Mutating a nanobody against cyanophage Pam3 gp18

Target, cyanophage baseplate Pam3 plug gp18 domain-containing protein: MIMQQIPVTQSPHQEQTFEFNGTKIRLTLRFNSVGRFWAMDVFELVNQKQICTGQALACGVPLLVRSTQPYFFFLEDESGAELDPMEISDLGTRCFLYIGEKSS

Starting nanobody, numbered sequentially along its chain: ELQLVESGGGLVQAGGSLTVSCAASGRTISKAVLGWSRQAPGKERELVAVIFRRGYTMYADTVKGRFTISRDNAKNTLYLQMNSLKPEDTAMYYCAAAELGRPLKYYWGQGTQVTVSG

The predicted pose of the binder on its target:
């Protein structure tokens, strides 16, 4: 089981590029102040493929697990209450983002 | 320190069933992401199954529909029920825990051997 933390901040629009198991990924995180949720876009740079757009972040459950990609995302609520990040300040303080491998 | 000890491995005939267990001590597993991996001789270690804190599960395609991962937080124990076993399932089975935090910490057991004959 391989998981890696993705460093995130409280900035309401943030973007980063990283490599996971040989795949170059562009991750965009945006806070939706009207809906009070964080959302992510996932793009694979080499394949030029949009994997998801506007995927809402939820804690304690694997994200994108039903996609064809060999990876998933996971948001940890360090308080243990399994509360989704509904405030801009929740990301990178209470809620921490990980990427993991669907198979070894 | 979190310690993991597997048990329940053994010899079983093809088509049979077996449950392996992973007893945890030192800390509760209730907040960890837990999994089973296996390694056959001369092969790379393969992730078999994962269970998340809210009960969501993932399986390798090679075991989906035959294996079931479960956890009992009160007993601090992780299980893998293996049904319809095949000779290809022969391997050392390891439980693992990922304690999500800063830093992320991994813990592994010593493994339990499962051998499927026939």
């Amino acid at each position: 089981m391989i998981m890696q933390q993705i460093p995130v901040t409280q900035s309401p629009h943030q973007e980063q590029t990283f490599e996971f198991n040989g795949t170059k990924i562009r991750l965009t995180l945006r806070f939706n102040s009207v809906g009070r949720f964080w959302a992510m876009d996932v793009f694979e740079l080499v394949n030029q493929k949009q994997i998801c757009t506007g995927q809402a972040l939820a804690c304690g459950v694997p994200l994108l697990v039903r996609s064809t990609q060999p990876y998933f995302f996971f948001l940890e609520d360090e308080s243990g209450a399994e509360l989704d990040p509904m405030e801009i300040s929740d990301l990178g303080t209470r809620c921490f983002l990980y990427i993991g491998e669907k198979s070894s | 320190e979190l310690q993991l000890v597997e048990s329940g491995g053994g010899l079983v005939q093809a088509g049979g069933s077996l449950t392996v267990s992973c007893a945890a001590s030192g800390r509760t597993i209730s907040k960890a992401v837990l999994g089973w991996s296996r390694q056959a001789p001369g092969k790379e270690r393969e992730l078999v199954a994962v269970i998340f804190r809210r009960g969501y599960t993932m399986y390798a395609d090679t075991v989906k529909g035959r294996f079931t991962i479960s956890r009992d937080n009160a007993k601090n124990t992780l299980y893998l029920q293996m049904n319809s076993l095949k000779p290809e399932d022969t391997a050392m089975y390891y439980c693992a825990a990922a304690e999500l935090g800063r830093p992320l910490k991994y813990y592994w057991g010593q493994g339990t051997q499962v051998t499927v004959s026939g």

All structures and binding effects here were computed rather than measured, and could be mistaken.

The R54V+A97L change was predicted to hurt binding. In the binder's CDR2, R54 had hydrogen-bonded to the backbone of target C59 and lain against G60, V61 and E82. The shorter valine reached only G60 and E82, and offered no positive charge to that glutamate. Binder position 97 merely grazed target M1 before and after, so R54V seemed the likelier cause.

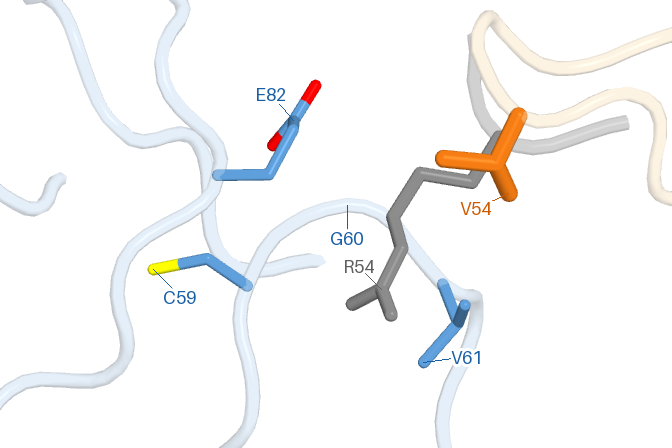
R54V beside target C59, G60, V61 and E82, with the old side chain gray, the new one orange and target residues blue. The close-ups each come from a single predicted structure, whose polar contacts are dashed; the text follows the consensus of the predictions, so the two can differ.

As a result of F52D+R53G, predicted affinity fell sharply. Binder F52 had covered a hydrophobic patch formed by target P62, F72 and F74, while binder R53 made salt bridges to target E76 and E82. The mutant could not be placed reliably, so its contacts were unknown. Removing both the aromatic ring and the complementary charge plausibly left CDR2 without an anchor.

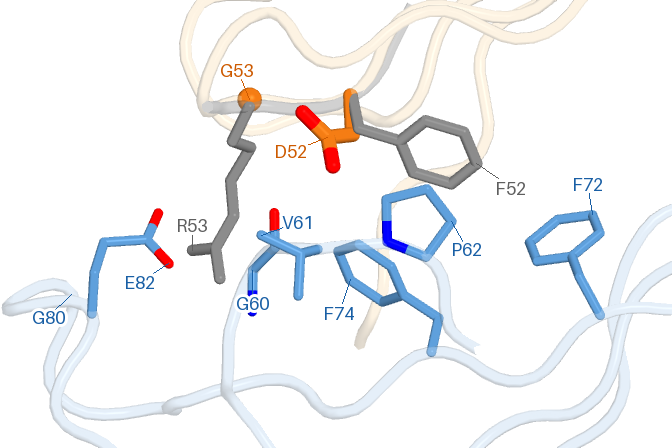
F52D+R53G with target P62, F72, F74 and E82.

Set against the running best, still the starting nanobody, M58I showed superior predicted binding. The CDR2 methionine had touched target V65, F72 and K102, and isoleucine kept V65 and F72, while binder V33 lost target F74. These contacts did not explain the gain, though a less flexible hydrophobic side chain may have suited the patch. M58I was carried forward.

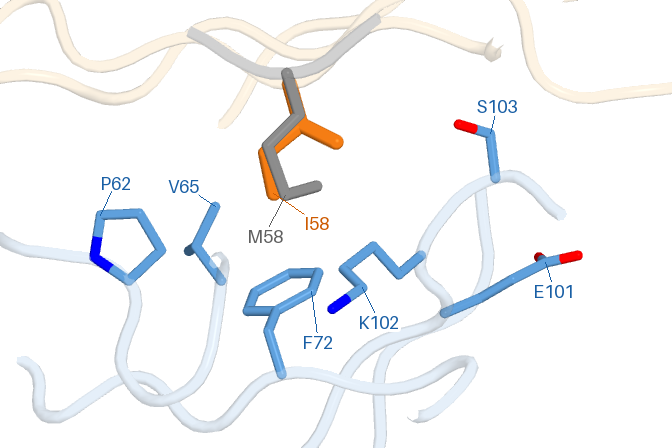
M58I with target V65, F72 and K102.

I58L+A96I+A97V left the modelled hold on the target looser than that of the running best. Leucine met target V65 and F72 just as isoleucine had. At the start of CDR3, I96 settled against target M1 and V97 made no lasting contact, while binder V33 traded target M3 for F74. No single mutation could be blamed.

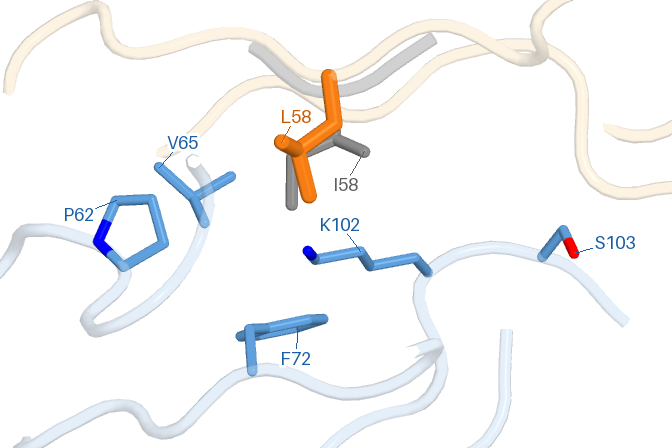
I58L with target V65, F72 and K102.

The G35I+L100I change was predicted to hurt binding badly. In CDR3, L100 had nestled among the target's strand residues M3, F74, E76 and Y98. Isoleucine, which branches closer to the backbone, kept only E76 and Y98, suggesting a poorer fit. In CDR1, I35 lost glycine's faint contact with target M1, and its bulk may also have contributed.

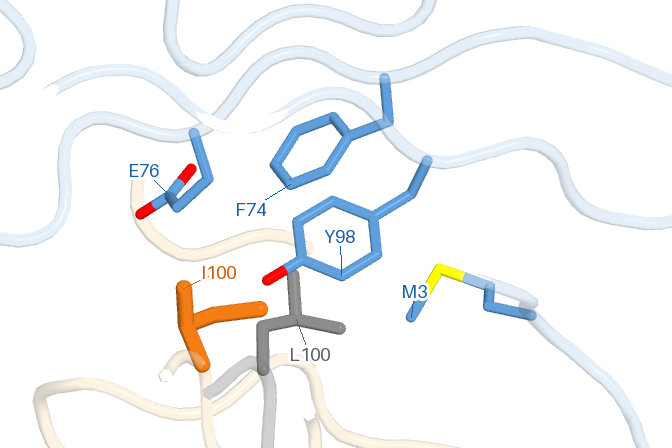
L100I with target M3, F74, E76 and Y98.

With L100N alone, computed affinity dropped steeply. Asparagine is close to leucine in size but polar, and it left target M3, F74 and Y98 to skim the stretch from E76 to G80. Binder R53 also lost its salt bridge to target E76. This pointed to a need for hydrophobic packing at binder position 100.

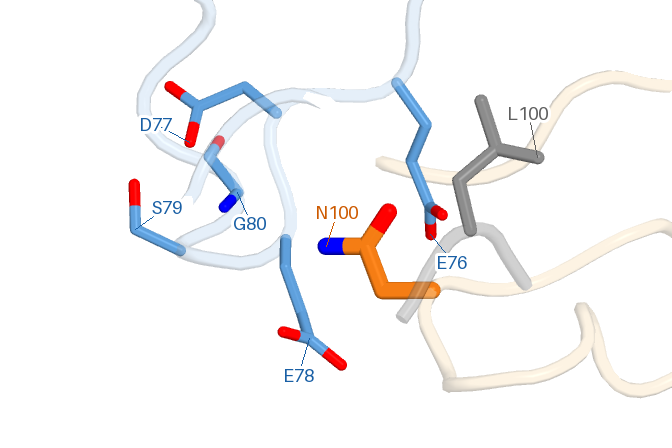
L100N with target E76 to G80, the old binder overlaid on the new pose.

The G101K+R102M mutant was compared with the running best, and its predicted binding was far inferior. The backbone of binder G101 had hydrogen-bonded to target Y98, which lysine only brushed, although the backbone of binder L100 took up a bond to it. Binder M102 kept target F96 and added Q5, but could not replace arginine's salt bridge to E78. Losing either the glycine's flexibility or that charge pair could have been costly.

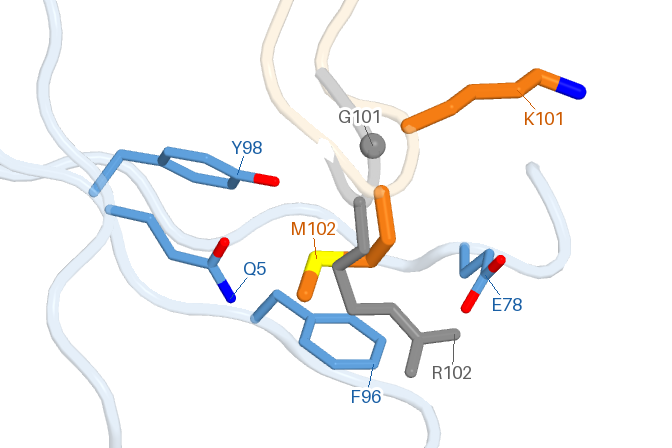
G101K+R102M with target Q5, E78, F96 and Y98.

F52E+R54W+Y56F left the binder's predicted grip much looser. Binder E52 retained only target F72, while W54 spread over target G60, V61, P62, F72 and F74. Binder F56 gave up target V61 and lay against P62, V65, F72 and S103. The new aromatic contacts apparently could not offset a rearranged CDR2 with a negative charge on the hydrophobic patch.

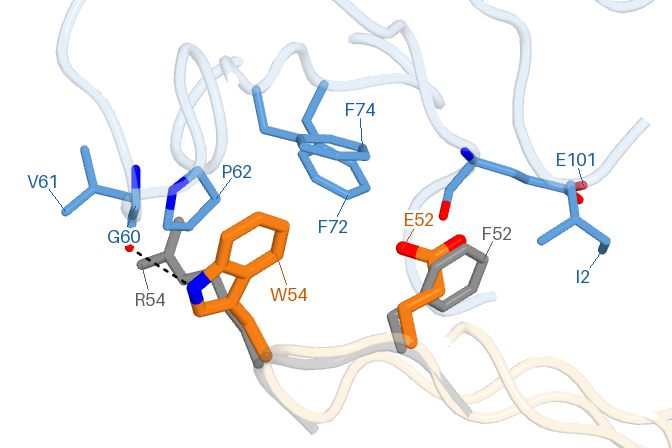
F52E+R54W with target G60, V61, P62, F72 and F74, the old binder overlaid on the new pose.

The L100W change severely hurt predicted binding. Tryptophan touched target M3, F74, E76 and Y98, as leucine had, and even added a hydrogen bond to E76. The contacts alone did not account for the loss, but the large ring may have been hard to accommodate in a site that suited leucine.

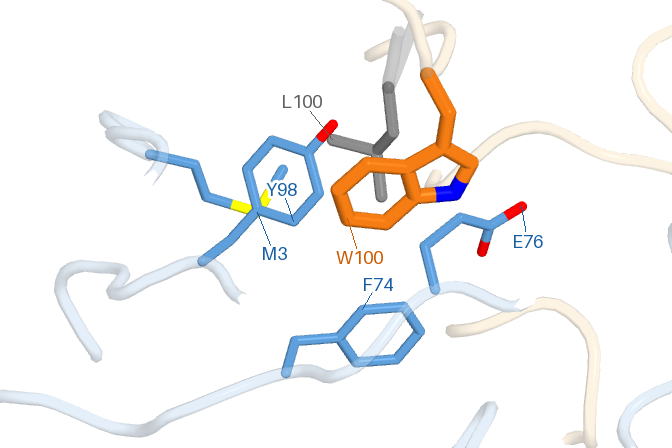
L100W with target M3, F74, E76 and Y98.

As a result of V33I+R54K, predicted affinity increased. In CDR1, the slightly larger I33 kept target M1 and M3 and also reached F74. Binder K54 lost arginine's hydrogen bond to target C59 and only skirted G60 and E82, though it preserved the positive charge. Fuller hydrophobic packing was a plausible explanation, but neither mutation was tested alone. Both were carried forward.

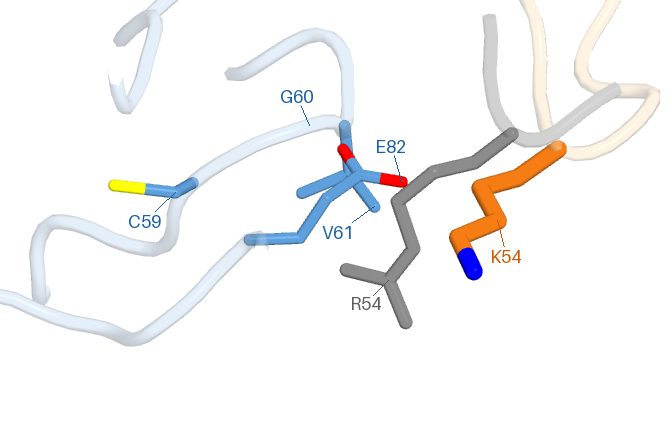
R54K with target C59, G60, V61 and E82.

Against the new running best, L100F+G101V was inferior in modelled binding. Binder F100 kept all of leucine's partners, but V101 lost the backbone hydrogen bond to target Y98. Elsewhere, binder K54 gained a bond to target C59, and binder Y106 stopped packing against target M3. The larger ring, a stiffer loop without glycine, or both may have been responsible.

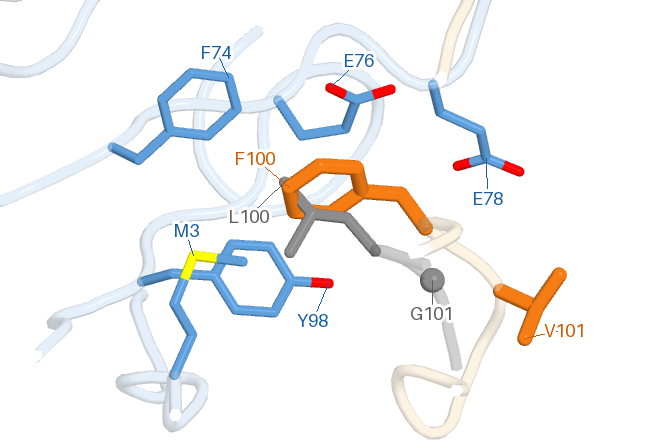
L100F+G101V with target M3, F74, E76, E78 and Y98.

I58Y+A96W left the predicted hold tighter. Binder A96 had scarcely reached target M1, whereas tryptophan rested against it. Binder Y58 kept target V65 and K102 but gave up F72, and binder F52 picked up V65. Extra hydrophobic surface against the target's N-terminus may have helped, although the mutations were not separated. Both entered the running best.

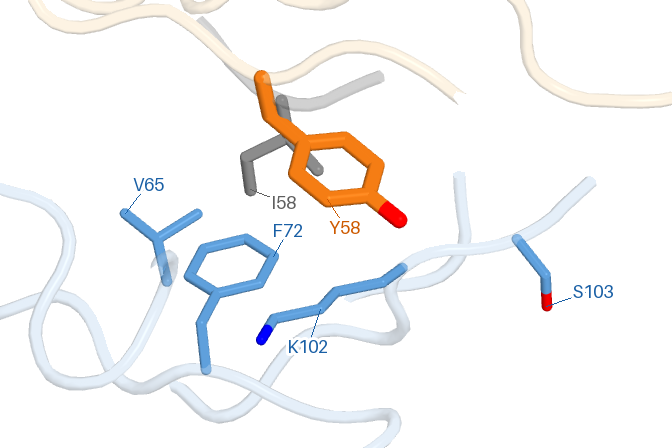
I58Y with target V65, F72, K102 and S103.

The P103Y+Y106N change was predicted to hurt binding greatly. In CDR3, Y106 had lain against target M1 and hydrogen-bonded to the backbones of M1 and M3, and asparagine kept only the M3 bond. Binder position 103 made no stable contact in either form. Lost nonpolar packing at the N-terminus seemed the simplest reading, and a new salt bridge from binder K54 to target E82 did not rescue the mutant.

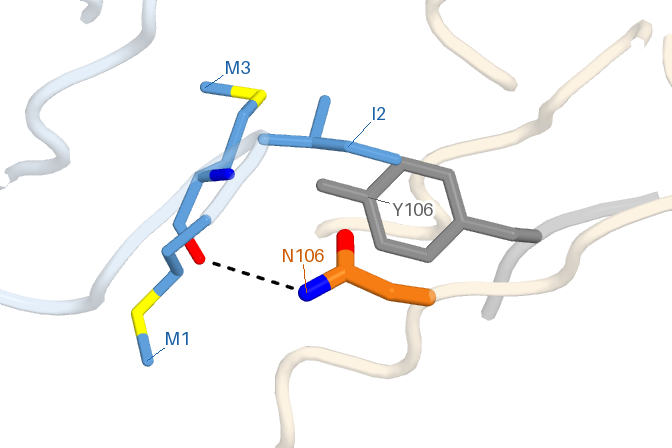
Y106N with target M1, I2 and M3.

Following G101F+Y106W, computed affinity decreased sharply. Binder W106 covered target M1, I2 and M3, but without the earlier hydrogen bonds to their backbone. Binder F101 lost the backbone bond to target Y98, as lysine and valine had there. This again suggested a role for glycine, though it was never replaced on its own.

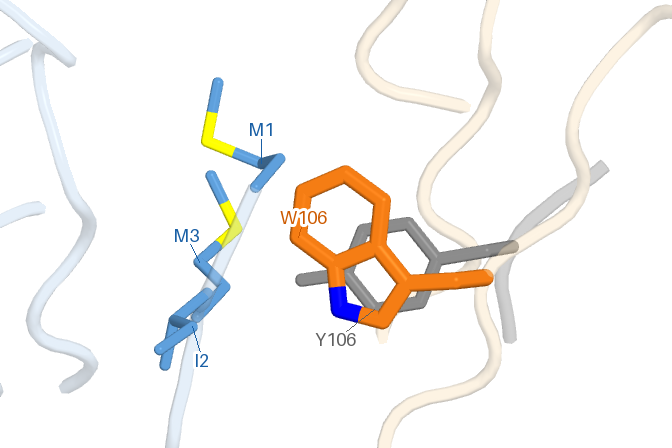
Y106W with target M1, I2 and M3.

The A32D+R53K mutant was set against the running best, and its predicted binding was about the same. Binder position 32, in CDR1, had no steady contact before or after. Binder K53 lost arginine's contact with target F74 but preserved the salt bridges to E76 and E82, suggesting that the charge mattered most. Neither mutation was kept.

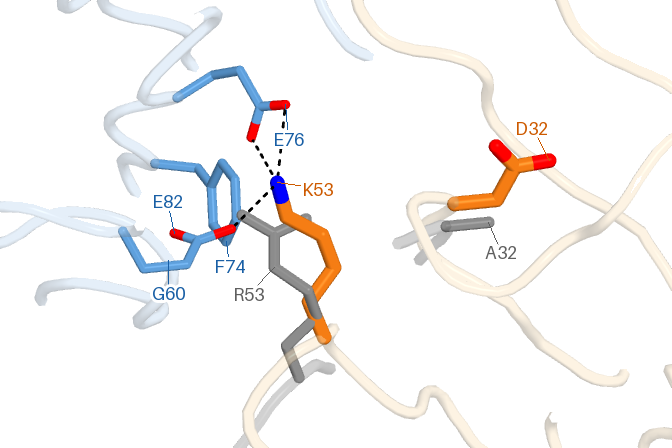
A32D+R53K with target G60, F74, E76 and E82.

Y58F+Y106N left the modelled hold looser. Binder F58 kept target V65 and K102, while N106 again lost target M1, touching I2 and retaining the M3 backbone bond. Framework contacts shifted too: R45 gained bonds to target E101 and S104, and L47 left target S103 and S104. Y106N was common to both this and an earlier unfavorable mutant, making it the likelier cause.

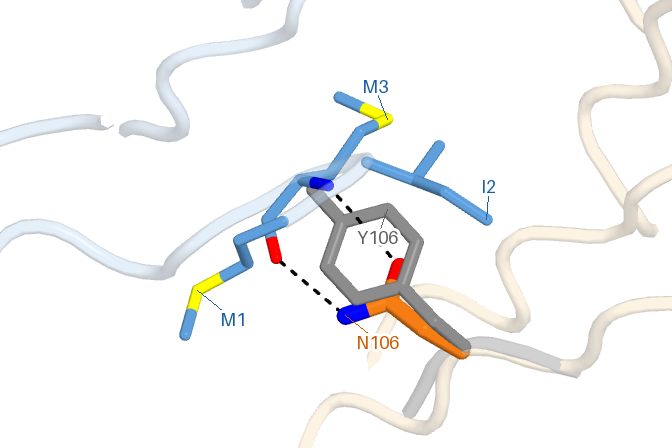
Y106N with target M1, I2 and M3, the old binder overlaid on the new pose.

The Y58I+P103Y+Y106L change was predicted to help binding. Binder I58 regained target F72 in place of V65, and Y103 lightly touched target Q5 and Y98. Binder L106 gave up the backbone hydrogen bonds and joined W96 against target I2, while binder K54 formed a salt bridge to target E82. The contrast with P103Y+Y106N suggested that a compact hydrophobic residue suited position 106, although position 58 also differed. All three mutations were kept.

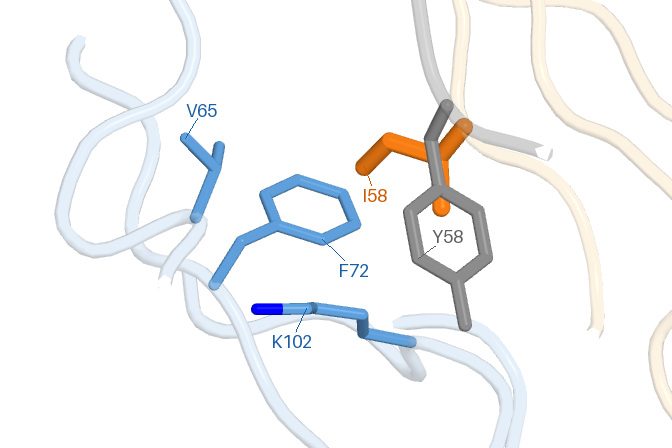
Y58I with target V65, F72 and K102.

As a result of L100N on this running best, predicted affinity fell steeply. Asparagine again abandoned target M3, F74 and Y98, staying against E76 and hydrogen-bonding to the D77 backbone. Binder I33 lost target M3, and binder K54 lost its salt bridge. The new polar bond appeared a poor substitute for leucine's packing.

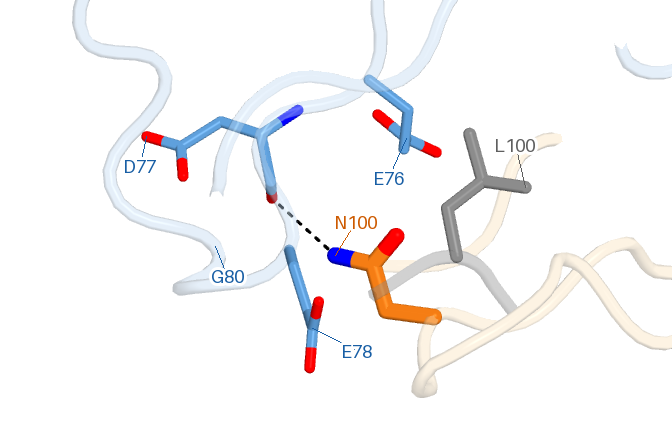
L100N with target E76, D77, E78 and G80, the old binder overlaid on the new pose.

The best design overall carried V33I+R54K+M58I+A96W+P103Y+Y106L. It was predicted to bind far better than the starting nanobody, and its interface was modelled with confidence.

Final sequence: ELQLVESGGGLVQAGGSLTVSCAASGRTISKAILGWSRQAPGKERELVAVIFRKGYTIYADTVKGRFTISRDNAKNTLYLQMNSLKPEDTAMYYCWAAELGRYLKLYWGQGTQVTVSG

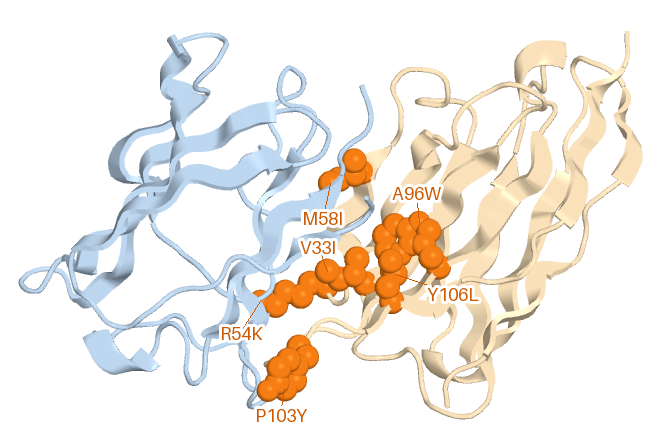
The final complex, with the target pale blue, the binder pale orange and side chains that differ from the start as orange spheres.

Overall, the predictions favored closely fitting hydrophobic side chains bordered by positive charges. The clearest preference was for leucine at binder position 100, against target M3, F74, E76 and Y98. Beside it, the best design retained G101 for its backbone bond to target Y98, R102 near target E78 and F96, and L104 against target M3 and Y98. In CDR2, the favored arrangement placed aromatic F52 and Y56, together with isoleucine at 58, over the target's V61, P62, F72 and F74, with basic residues at 53 and 54 facing the acidic patch of target E76 and E82. Hydrophobic I33, W96 and L106 covered the target's N-terminal residues, though their support came only from combined mutations.

The predictions argued most directly against a polar or oversized residue at binder position 100. With less certainty, they also disfavored an acid at 52, loss of positive charge at 53, 54 or 102, replacement of G101, and asparagine at 106.